# Reading an antibody interface: an Fv against UPF0102 protein Amet_2739

The target is UPF0102 protein Amet_2739, from Eubacteriales: MSKSLGELGERIIGQYLEKKGYRLIETNYRTKLGEIDIIAYKGTIIAFVEVKTRRSQSYGMPCEAVNWQKQQRLHRVASHYIARKGLINYDFRFDVAEVIIGKEKKIHYINNAF

The starting binder is an antibody Fv: VH: QVQLQQSDAELVKPGASVKISCKASGYTFTSSIMHWAKQKPEQGLEWIGYIIPFNGVTKYNEKFKGKATLTADKSSSTAYMQLNSLTSEDSAVYFCKRAPRGHWGQGTTLTVSS VL: DIQMTQSPASLSVSVGETVTITCRASENIYKYLAWYQQKQGKSPQLLVYAASNLADGVPSRFSGSGSGTQYSLKINSLQSEDFGSYYCQHDFGDSLTFGGGTRLEIK

Computed backbone of the complex, before any changes:
Amino acid sequence: MSKSLGELGERIIGQYLEKKGYRLIETNYRTKLGEIDIIAYKGTIIAFVEVKTRRSQSYGMPCEAVNWQKQQRLHRVASHYIARKGLINYDFRFDVAEVIIGKEKKIHYINNAF
Amino acid sequence: QVQLQQSDAELVKPGASVKISCKASGYTFTSSIMHWAKQKPEQGLEWIGYIIPFNGVTKYNEKFKGKATLTADKSSSTAYMQLNSLTSEDSAVYFCKRAPRGHWGQGTTLTVSS
Amino acid sequence: DIQMTQSPASLSVSVGETVTITCRASENIYKYLAWYQQKQGKSPQLLVYAASNLADGVPSRFSGSGSGTQYSLKINSLQSEDFGSYYCQHDFGDSLTFGGGTRLEIK
């Protein structure tokens, strides 16, 4: 997957979240512990979003689950972010978003994926 | 419909340990930080610490380091607080509190009596 | 640590009076302040969050205000069910601290 395709997918999901009333706090949040693609909030909910982007040339395949090792890294980065930013009075959600880019864009967004 | 059901009152001897439970329902247990507080009779509320249930990360008020140990069991949606080396100064009502919006357990009365 | 100084410690007032309870934080808490009411023998109940927002079901005679280090809870036209204890709480900056409390008693 090229870097530009992943950046496009993250931009698409960012806009999708904004249309749903979320405010984007961070994009491509990087630490020595790992990365989170999008951090967004709405009301009392902070969503930590993993974005998967692919092209489809035929009927789409099922979205891959985030493997256990990746989930652990996301949890570590998220808890570090929570502590650093003092976000101790929020709800947290770990979401997965798949963007399939072909003739039309398709978004498959999963709340509380893990 | 958020409910935090705490374990029953405890009467214990000095020097013992106790483990207080807080069973959560009506929300996704791993999505919210759980706080604990102490209230002695005719005194105010004192923050003990918090636990982040999705990975077990804790933070303690310095006053309670070594006194309290916070844990969480995701499979039973239950948070625990263990209090060690009990003295009469530990006699109090103990509350669990969900972030956000201040949902509280009913309180657990601990009496430490020689 | 951010310290919360709540005053007064107690009040003796009559039904129908207006009361103001204050909290001072030792540093800016950016409106990360809540007010709780606690009846004897019960858990605290949320009245106000984010300094000025009334929680669901709270009567409009309650109001919160403030910013920076200074915050207030006002109760207009006190009712008999309003007697009890009141606490402020901050949750700014990865810690949580309660004010010392205010006991509101019937005169």

Every structure and binding outcome here is a computational prediction, not a measured result. Numbering runs sequentially along each chain. Binder residues are labelled heavy or light; all others belong to the target.

The site spans a target helix from His75 to Ala83, a loop from Gly86 to Asn89 and a strand from Tyr90 to Phe94, with Thr44 nearby. CDR-H2 of the starting antibody faces the helix, CDR-H1 meets the strand and Ile88, CDR-H3 covers Asn89 to Asp91, and CDR-L3 reaches the loop and the helix end. Each mutant is built on, and compared with, the best design so far, called the parent.

## 1. Heavy Ser32Arg

Heavy Ser32, in CDR-H1, hydrogen-bonds to target Asp91. From what the model says, arginine here likely diminishes binding greatly. No reliable pose emerges. Although its charge complements aspartate, arginine may simply be too large.

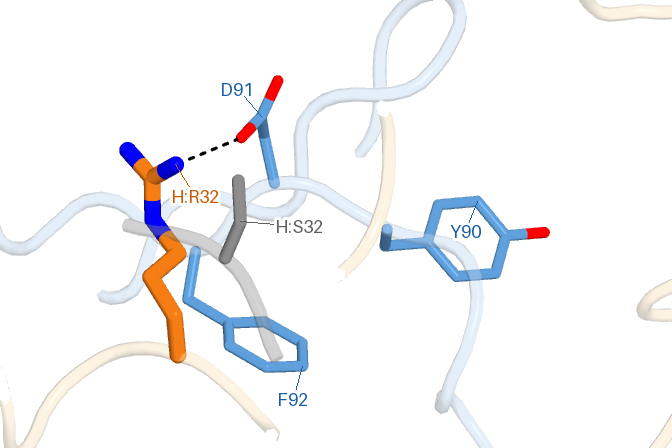
Heavy Ser32Arg, with the old side chain gray, the new one orange, and target Tyr90, Asp91 and Phe92 blue. Throughout, dashed lines are the polar contacts of just the one model drawn; some don't hold up in repeat predictions, and the text doesn't count them.

## 2. Light Asp94Asn

Light Asp94, in CDR-L3, rests against target Ala83. Predicted affinity is flagged sharply up, and this mutant becomes the parent. Asparagine keeps that contact, while heavy Val57 now meets target Ser79. Since the shape hardly changes, the benefit plausibly comes from removing a charge beside a nonpolar surface.

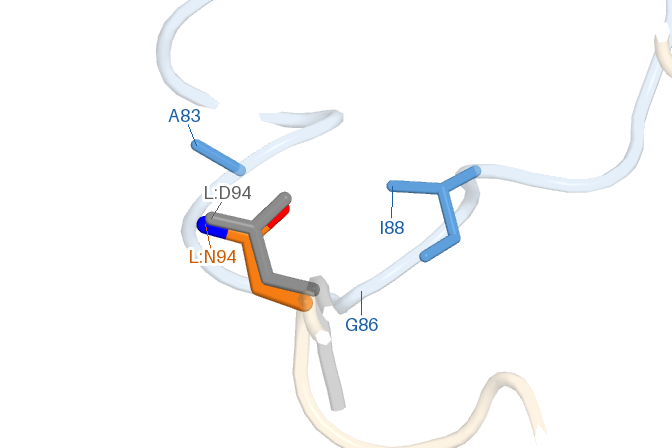
Light Asp94Asn beside target Ala83, Gly86 and Ile88.

## 3. Heavy Pro53Leu and heavy Pro100Ala

Heavy Pro53, in CDR-H2, has no lasting target contact, while heavy Pro100, in CDR-H3, lies against Thr44, Asn89, Tyr90 and Asp91. The predicted direction of binding is upward, and both mutations carry forward.

Leucine also stays off the target, alanine keeps only Tyr90 and Asp91, and heavy Phe54 gains target Ala78. Removing prolines may let the loops settle, but neither mutation can be credited alone.

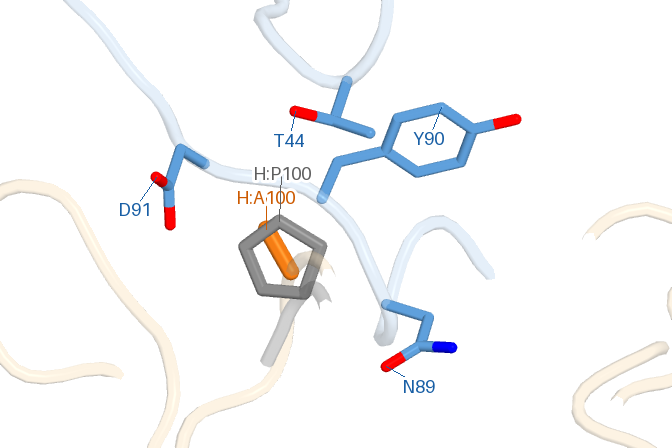
Heavy Pro100Ala beside target Thr44, Asn89, Tyr90 and Asp91.

## 4. Heavy Ile52Leu and light Gly93Asn

Heavy Ile52 sits on Ser79 and Ile82 of the target helix, and light Gly93 grazes Gly86. According to the model, the pair likely weakens binding, so the parent stays.

Leucine keeps the same partners and asparagine finds no steady one. However, heavy Phe54 loses Ala78, and heavy Asn55 loses its hydrogen bond to the His75 backbone. The altered branching may nudge CDR-H2 out of place.

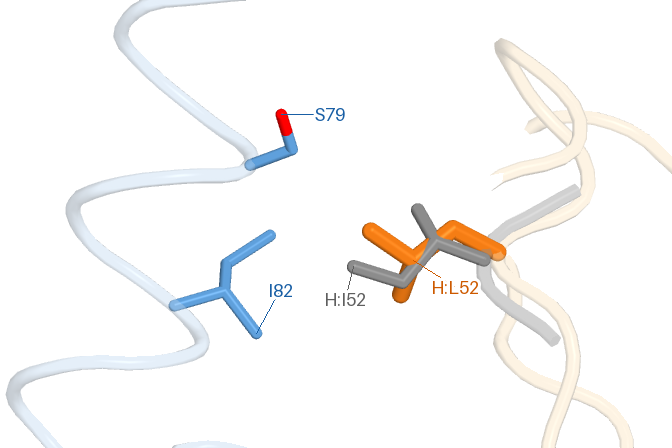
Heavy Ile52Leu beside target Ser79 and Ile82.

## 5. Heavy Ala99Glu

Heavy Ala99, in CDR-H3, touches target Asn89. With glutamate, computed affinity is flagged far down. The model cannot place the antibody with confidence, which suggests that a long, charged side chain does not fit where a methyl group did.

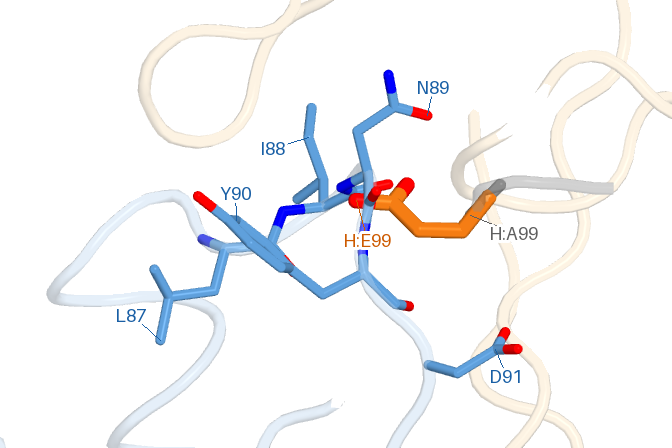
Heavy Ala99Glu laid onto the parent's pose, with target Leu87 through Asp91.

## 6. Heavy Phe54Leu and heavy Lys97Ile

Heavy Phe54 lies between target helix and strand, against His75, Ala78, Ser79, Ile82, Phe92 and Phe94. Heavy Lys97 hydrogen-bonds to Asn89. In summary, predicted binding moves steeply downward.

Leucine reaches only His75 and Phe94, and isoleucine makes no stable contact. Heavy Asn55 also loses its His75 bond, and light Asp91 leaves Ile88. An underfilled hydrophobic patch is a likely cause, though losing the lysine may contribute.

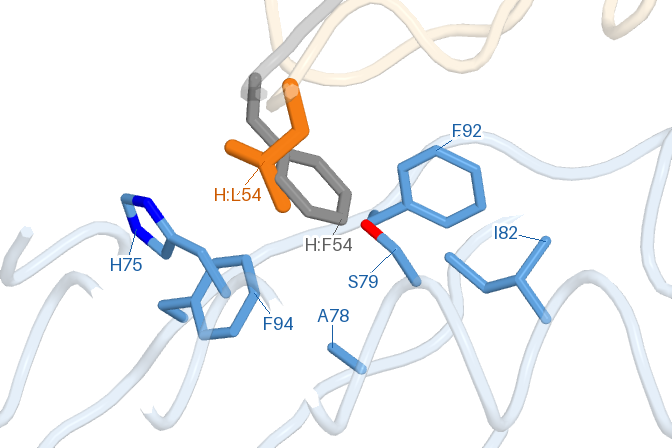
Heavy Phe54Leu among target His75, Ala78, Ser79, Ile82, Phe92 and Phe94.

## 7. Heavy Ser32Asp

Aspartate replaces the heavy-chain serine that bonds to target Asp91. The model indicates that this likely diminishes binding severely. It offers no dependable pose. Repulsion between carboxylates is plausible, but arginine also fares badly here, so limited room is the more general inference.

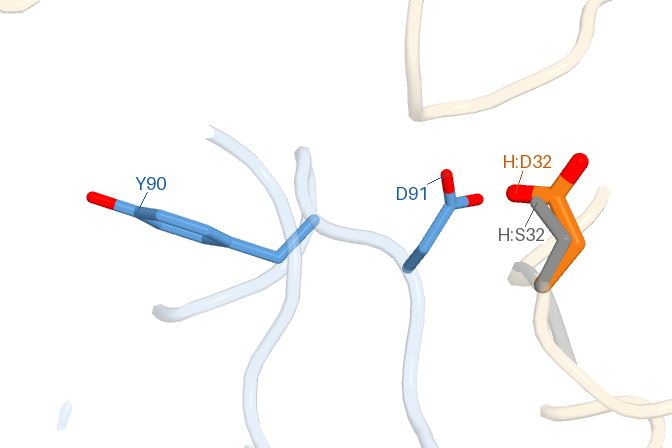
Heavy Ser32Asp beside target Tyr90 and Asp91.

## 8. Heavy Ser32Gly and heavy Ala100Val

Both old residues meet target Asp91, heavy Ser32 by a hydrogen bond and heavy Ala100 by packing that extends to Tyr90. The predicted affinity flag is up, and both mutations join the parent.

Glycine only brushes Asp91, while valine keeps alanine's partners and recovers Thr44. Light Asp91 loses its hydrogen bond to target Asn89. The serine's bond thus appears dispensable. Extra room, fuller packing or both may explain the gain.

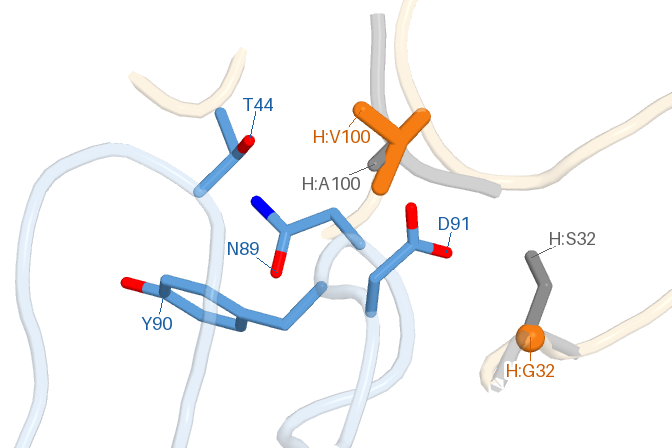
Heavy Ala100Val and heavy Ser32Gly with target Thr44, Asn89, Tyr90 and Asp91.

## 9. Light Leu96Tyr

Light Leu96, in CDR-L3, only just reaches target Ile88. From what the model says, tyrosine likely reduces binding. Yet the ring packs against Ile88, and light Asp91 regains its bond to Asn89. The contacts do not explain this loss.

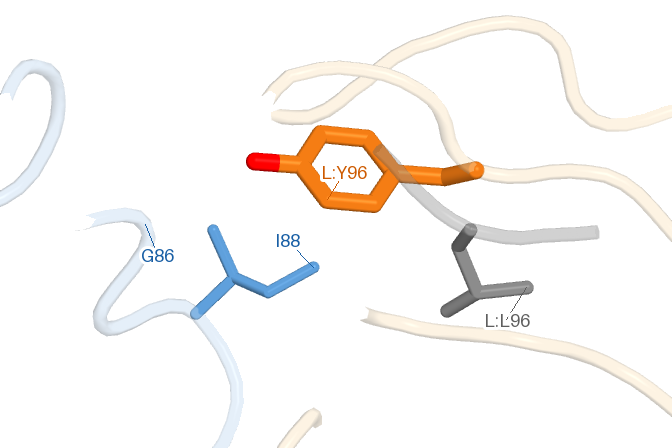
Light Leu96Tyr beside target Gly86 and Ile88.

## 10. Heavy Ser31Asp

Heavy Ser31 forms a backbone-to-backbone hydrogen bond with target Phe92. Modelled affinity is flagged sharply down. That bond disappears, leaving glancing contacts with target Asp91, Phe92 and Asn112. Heavy Ile52 loses Ile82 and heavy Asn55 its His75 bond, although light Asp91 bonds to Asn89 again. Repulsion from target Asp91 may push CDR-H1 off the strand.

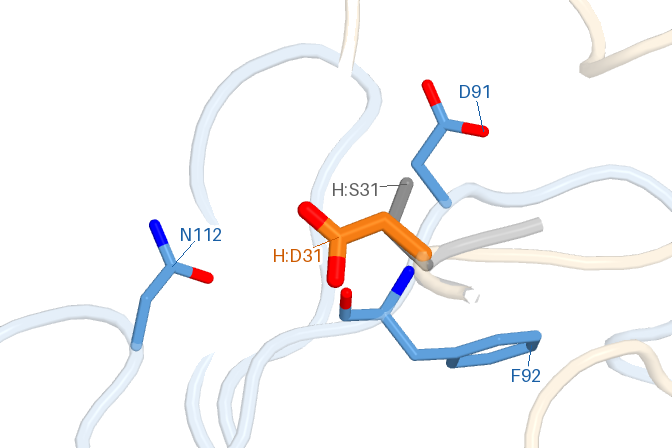
Heavy Ser31Asp beside target Asp91, Phe92 and Asn112.

## 11. Heavy Ile33Met and light Asp91Glu

Heavy Ile33 contacts target Ile88 and Phe92, and light Asp91 lies against Ile88 and Asn89. The computed direction of binding is strongly downward.

Methionine retains its partners, but glutamate only skims the loop, while light Leu96 closes on Ile88. The longer acid may fit poorly, although methionine could share the blame.

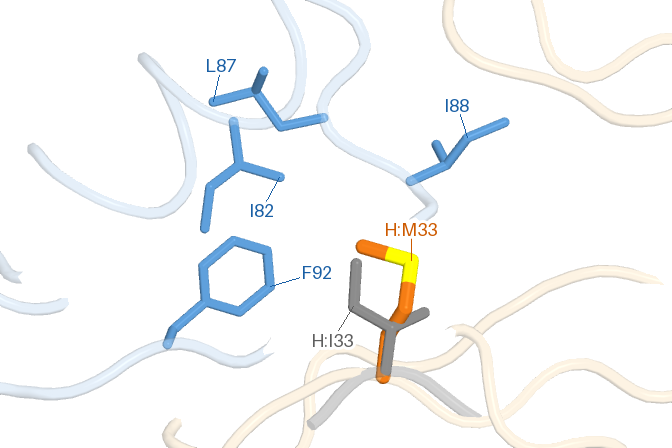
Heavy Ile33Met among target Ile82, Leu87, Ile88 and Phe92.

## 12. Heavy Ser31Gly and light Tyr32Ser

Heavy Ser31 pairs with the target Phe92 backbone, and light Tyr32, in CDR-L1, leans on Asn89. By the model's account, these mutations likely have little effect on binding, and the parent is kept.

Glycine preserves the backbone bond, which needs no side chain. The new serine has no steady contact, suggesting that the tyrosine's packing contributes little.

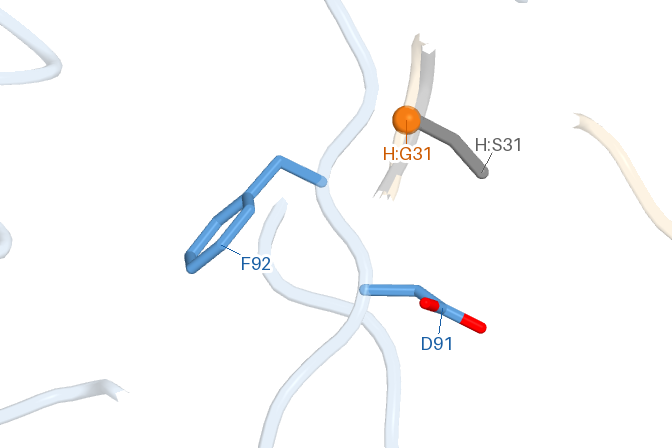
Heavy Ser31Gly beside target Asp91 and Phe92.

## 13. Heavy Gly32His and heavy Phe54Tyr

Heavy Gly32 grazes target Asp91, and heavy Phe54 fills the patch between helix and strand. Predicted affinity is flagged far down, and no trustworthy pose results. Histidine may crowd a tight position, or tyrosine may bury a hydroxyl in nonpolar surroundings; this mutant cannot separate the two.

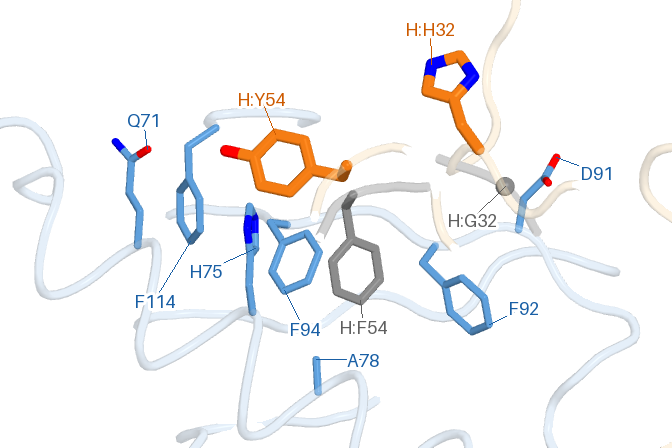
Heavy Phe54Tyr and heavy Gly32His laid onto the parent's pose, with target residues including His75, Ala78, Asp91, Phe92 and Phe94.

## 14. Heavy Val100Pro and light Tyr32Glu

Heavy Val100 covers target Thr44, Tyr90 and Asp91, while light Tyr32 meets Asn89. In sum, expected binding heads steeply downward, and the pose becomes uncertain. The starting design docks with this same proline, so suspicion falls on the glutamate, or on proline combined with the mutations adopted since.

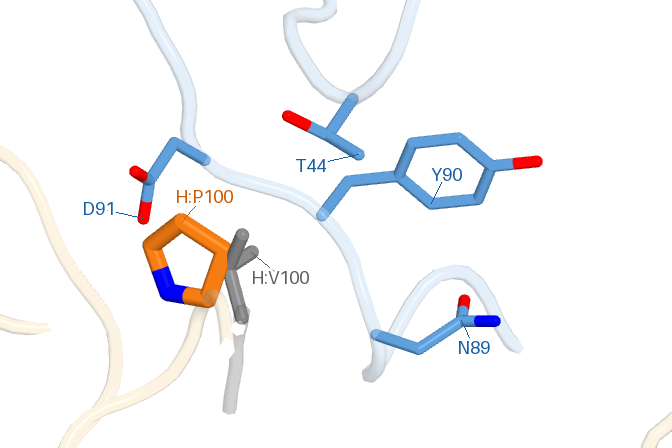
Heavy Val100Pro laid onto the parent's pose, with target Thr44, Asn89, Tyr90 and Asp91.

## 15. Heavy Ile33Leu and light Tyr32Lys

Heavy Ile33 rests on target Ile88 and Phe92, and light Tyr32 on Asn89. The model suggests that binding likely stays about the same, so neither mutation is kept.

Leucine holds the same hydrophobic partners, lysine makes no lasting contact, and light Asp91 recovers its Asn89 bond. The tyrosine again seems replaceable.

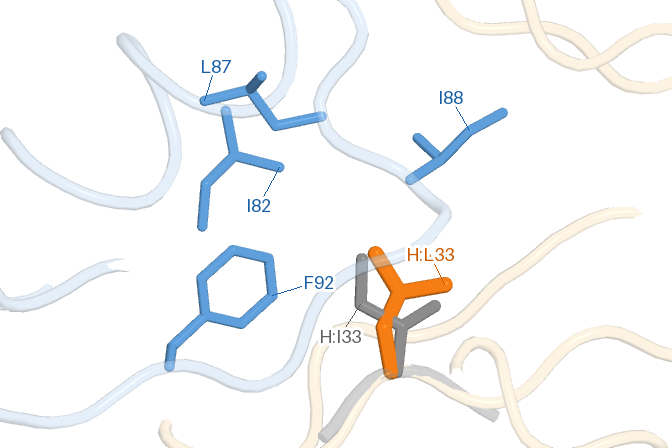
Heavy Ile33Leu among target Ile82, Leu87, Ile88 and Phe92.

## 16. Heavy Arg98Lys and light Asp91Ser

Heavy Arg98 forms a salt bridge with target Asp91, while light Asp91 touches target Ile88 and Asn89. The computed affinity flag is down.

Lysine keeps the bridge, and serine contacts Ile88 and hydrogen-bonds to Asn89, so the contacts offer no clear explanation. Arginine's broad guanidinium group may suit the carboxylate better, but that change is not tested alone.

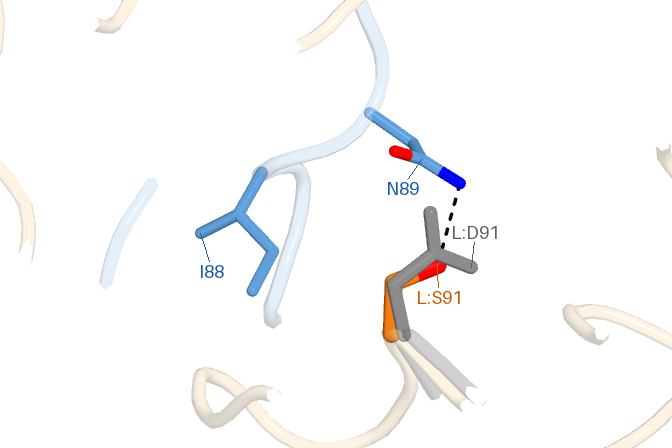
Light Asp91Ser beside target Ile88 and Asn89.

## 17. Heavy Ala99Tyr

An aromatic side chain replaces the heavy Ala99 methyl group next to target Asn89. From what the model says, this likely diminishes binding greatly. No pose is convincing. Tyrosine and glutamate differ chemically yet fare alike, which points to size as the constraint.

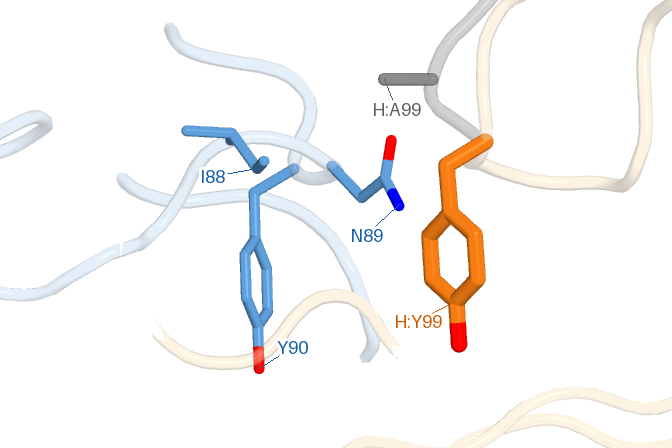
Heavy Ala99Tyr laid onto the parent's pose, with target Ile88, Asn89 and Tyr90.

## 18. Heavy Phe54Met and heavy Val100Arg

Heavy Phe54 bridges the target helix and strand, and heavy Val100 lies on Thr44, Tyr90 and Asp91. The predicted direction of binding is sharply downward.

Methionine keeps only His75, Phe92 and Phe94. Arginine shifts to Asn89, packing there and bonding through its backbone, and light Asp91 also bonds to Asn89. On the helix, heavy Ile52 loses Ile82, heavy Asn55 its His75 bond and heavy Val57 its Ser79 contact. The new polar bonds apparently cannot repay the lost packing.

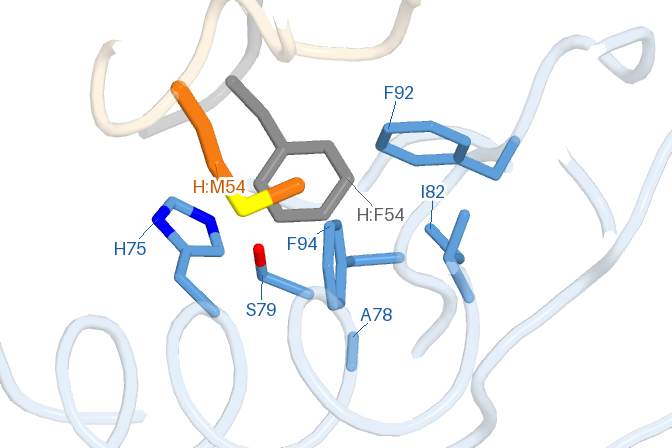
Heavy Phe54Met among target His75, Ala78, Ser79, Ile82, Phe92 and Phe94.

## The resulting design and what the target wants

The best design is mutant 8, which is predicted to bind far better than the start and has a confidently modelled interface. It carries heavy Ser32Gly, heavy Pro53Leu, heavy Pro100Val and light Asp94Asn.

Its sequence is: VH: QVQLQQSDAELVKPGASVKISCKASGYTFTSGIMHWAKQKPEQGLEWIGYIILFNGVTKYNEKFKGKATLTADKSSSTAYMQLNSLTSEDSAVYFCKRAVRGHWGQGTTLTVSS VL: DIQMTQSPASLSVSVGETVTITCRASENIYKYLAWYQQKQGKSPQLLVYAASNLADGVPSRFSGSGSGTQYSLKINSLQSEDFGSYYCQHDFGNSLTFGGGTRLEIK

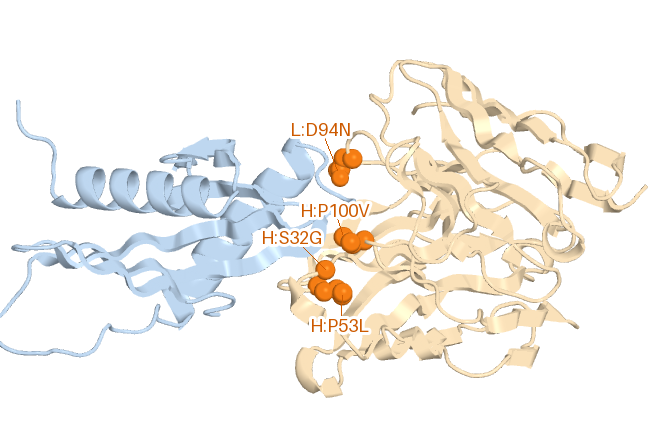
The whole complex, with the target pale blue, the binder pale orange and side chains that differ from the start as orange spheres.

The predictions favor a hydrophobic center, with phenylalanine at heavy 54 between helix and strand, supported by heavy Ile52, heavy Val57 and the hydrogen bonds of heavy Asn55. Target Ile88 is enclosed by heavy His35, heavy Tyr50, light Asp91 and either isoleucine or leucine at heavy 33.

Along the strand and loop, they favor a backbone bond from heavy 31 to target Phe92, a salt bridge from heavy Arg98 to target Asp91, very small residues at heavy 32 and heavy 99, and a compact nonpolar one such as valine at heavy 100. Neutral asparagine at light 94 is the only predicted gain traced to a single mutation.

They disfavor bulk at heavy 32 or heavy 99 and added acids near the target stretch from Asn89 to Asp91. Replacing heavy Phe54 or light Asp91 also looks costly, though that evidence comes only from paired mutations.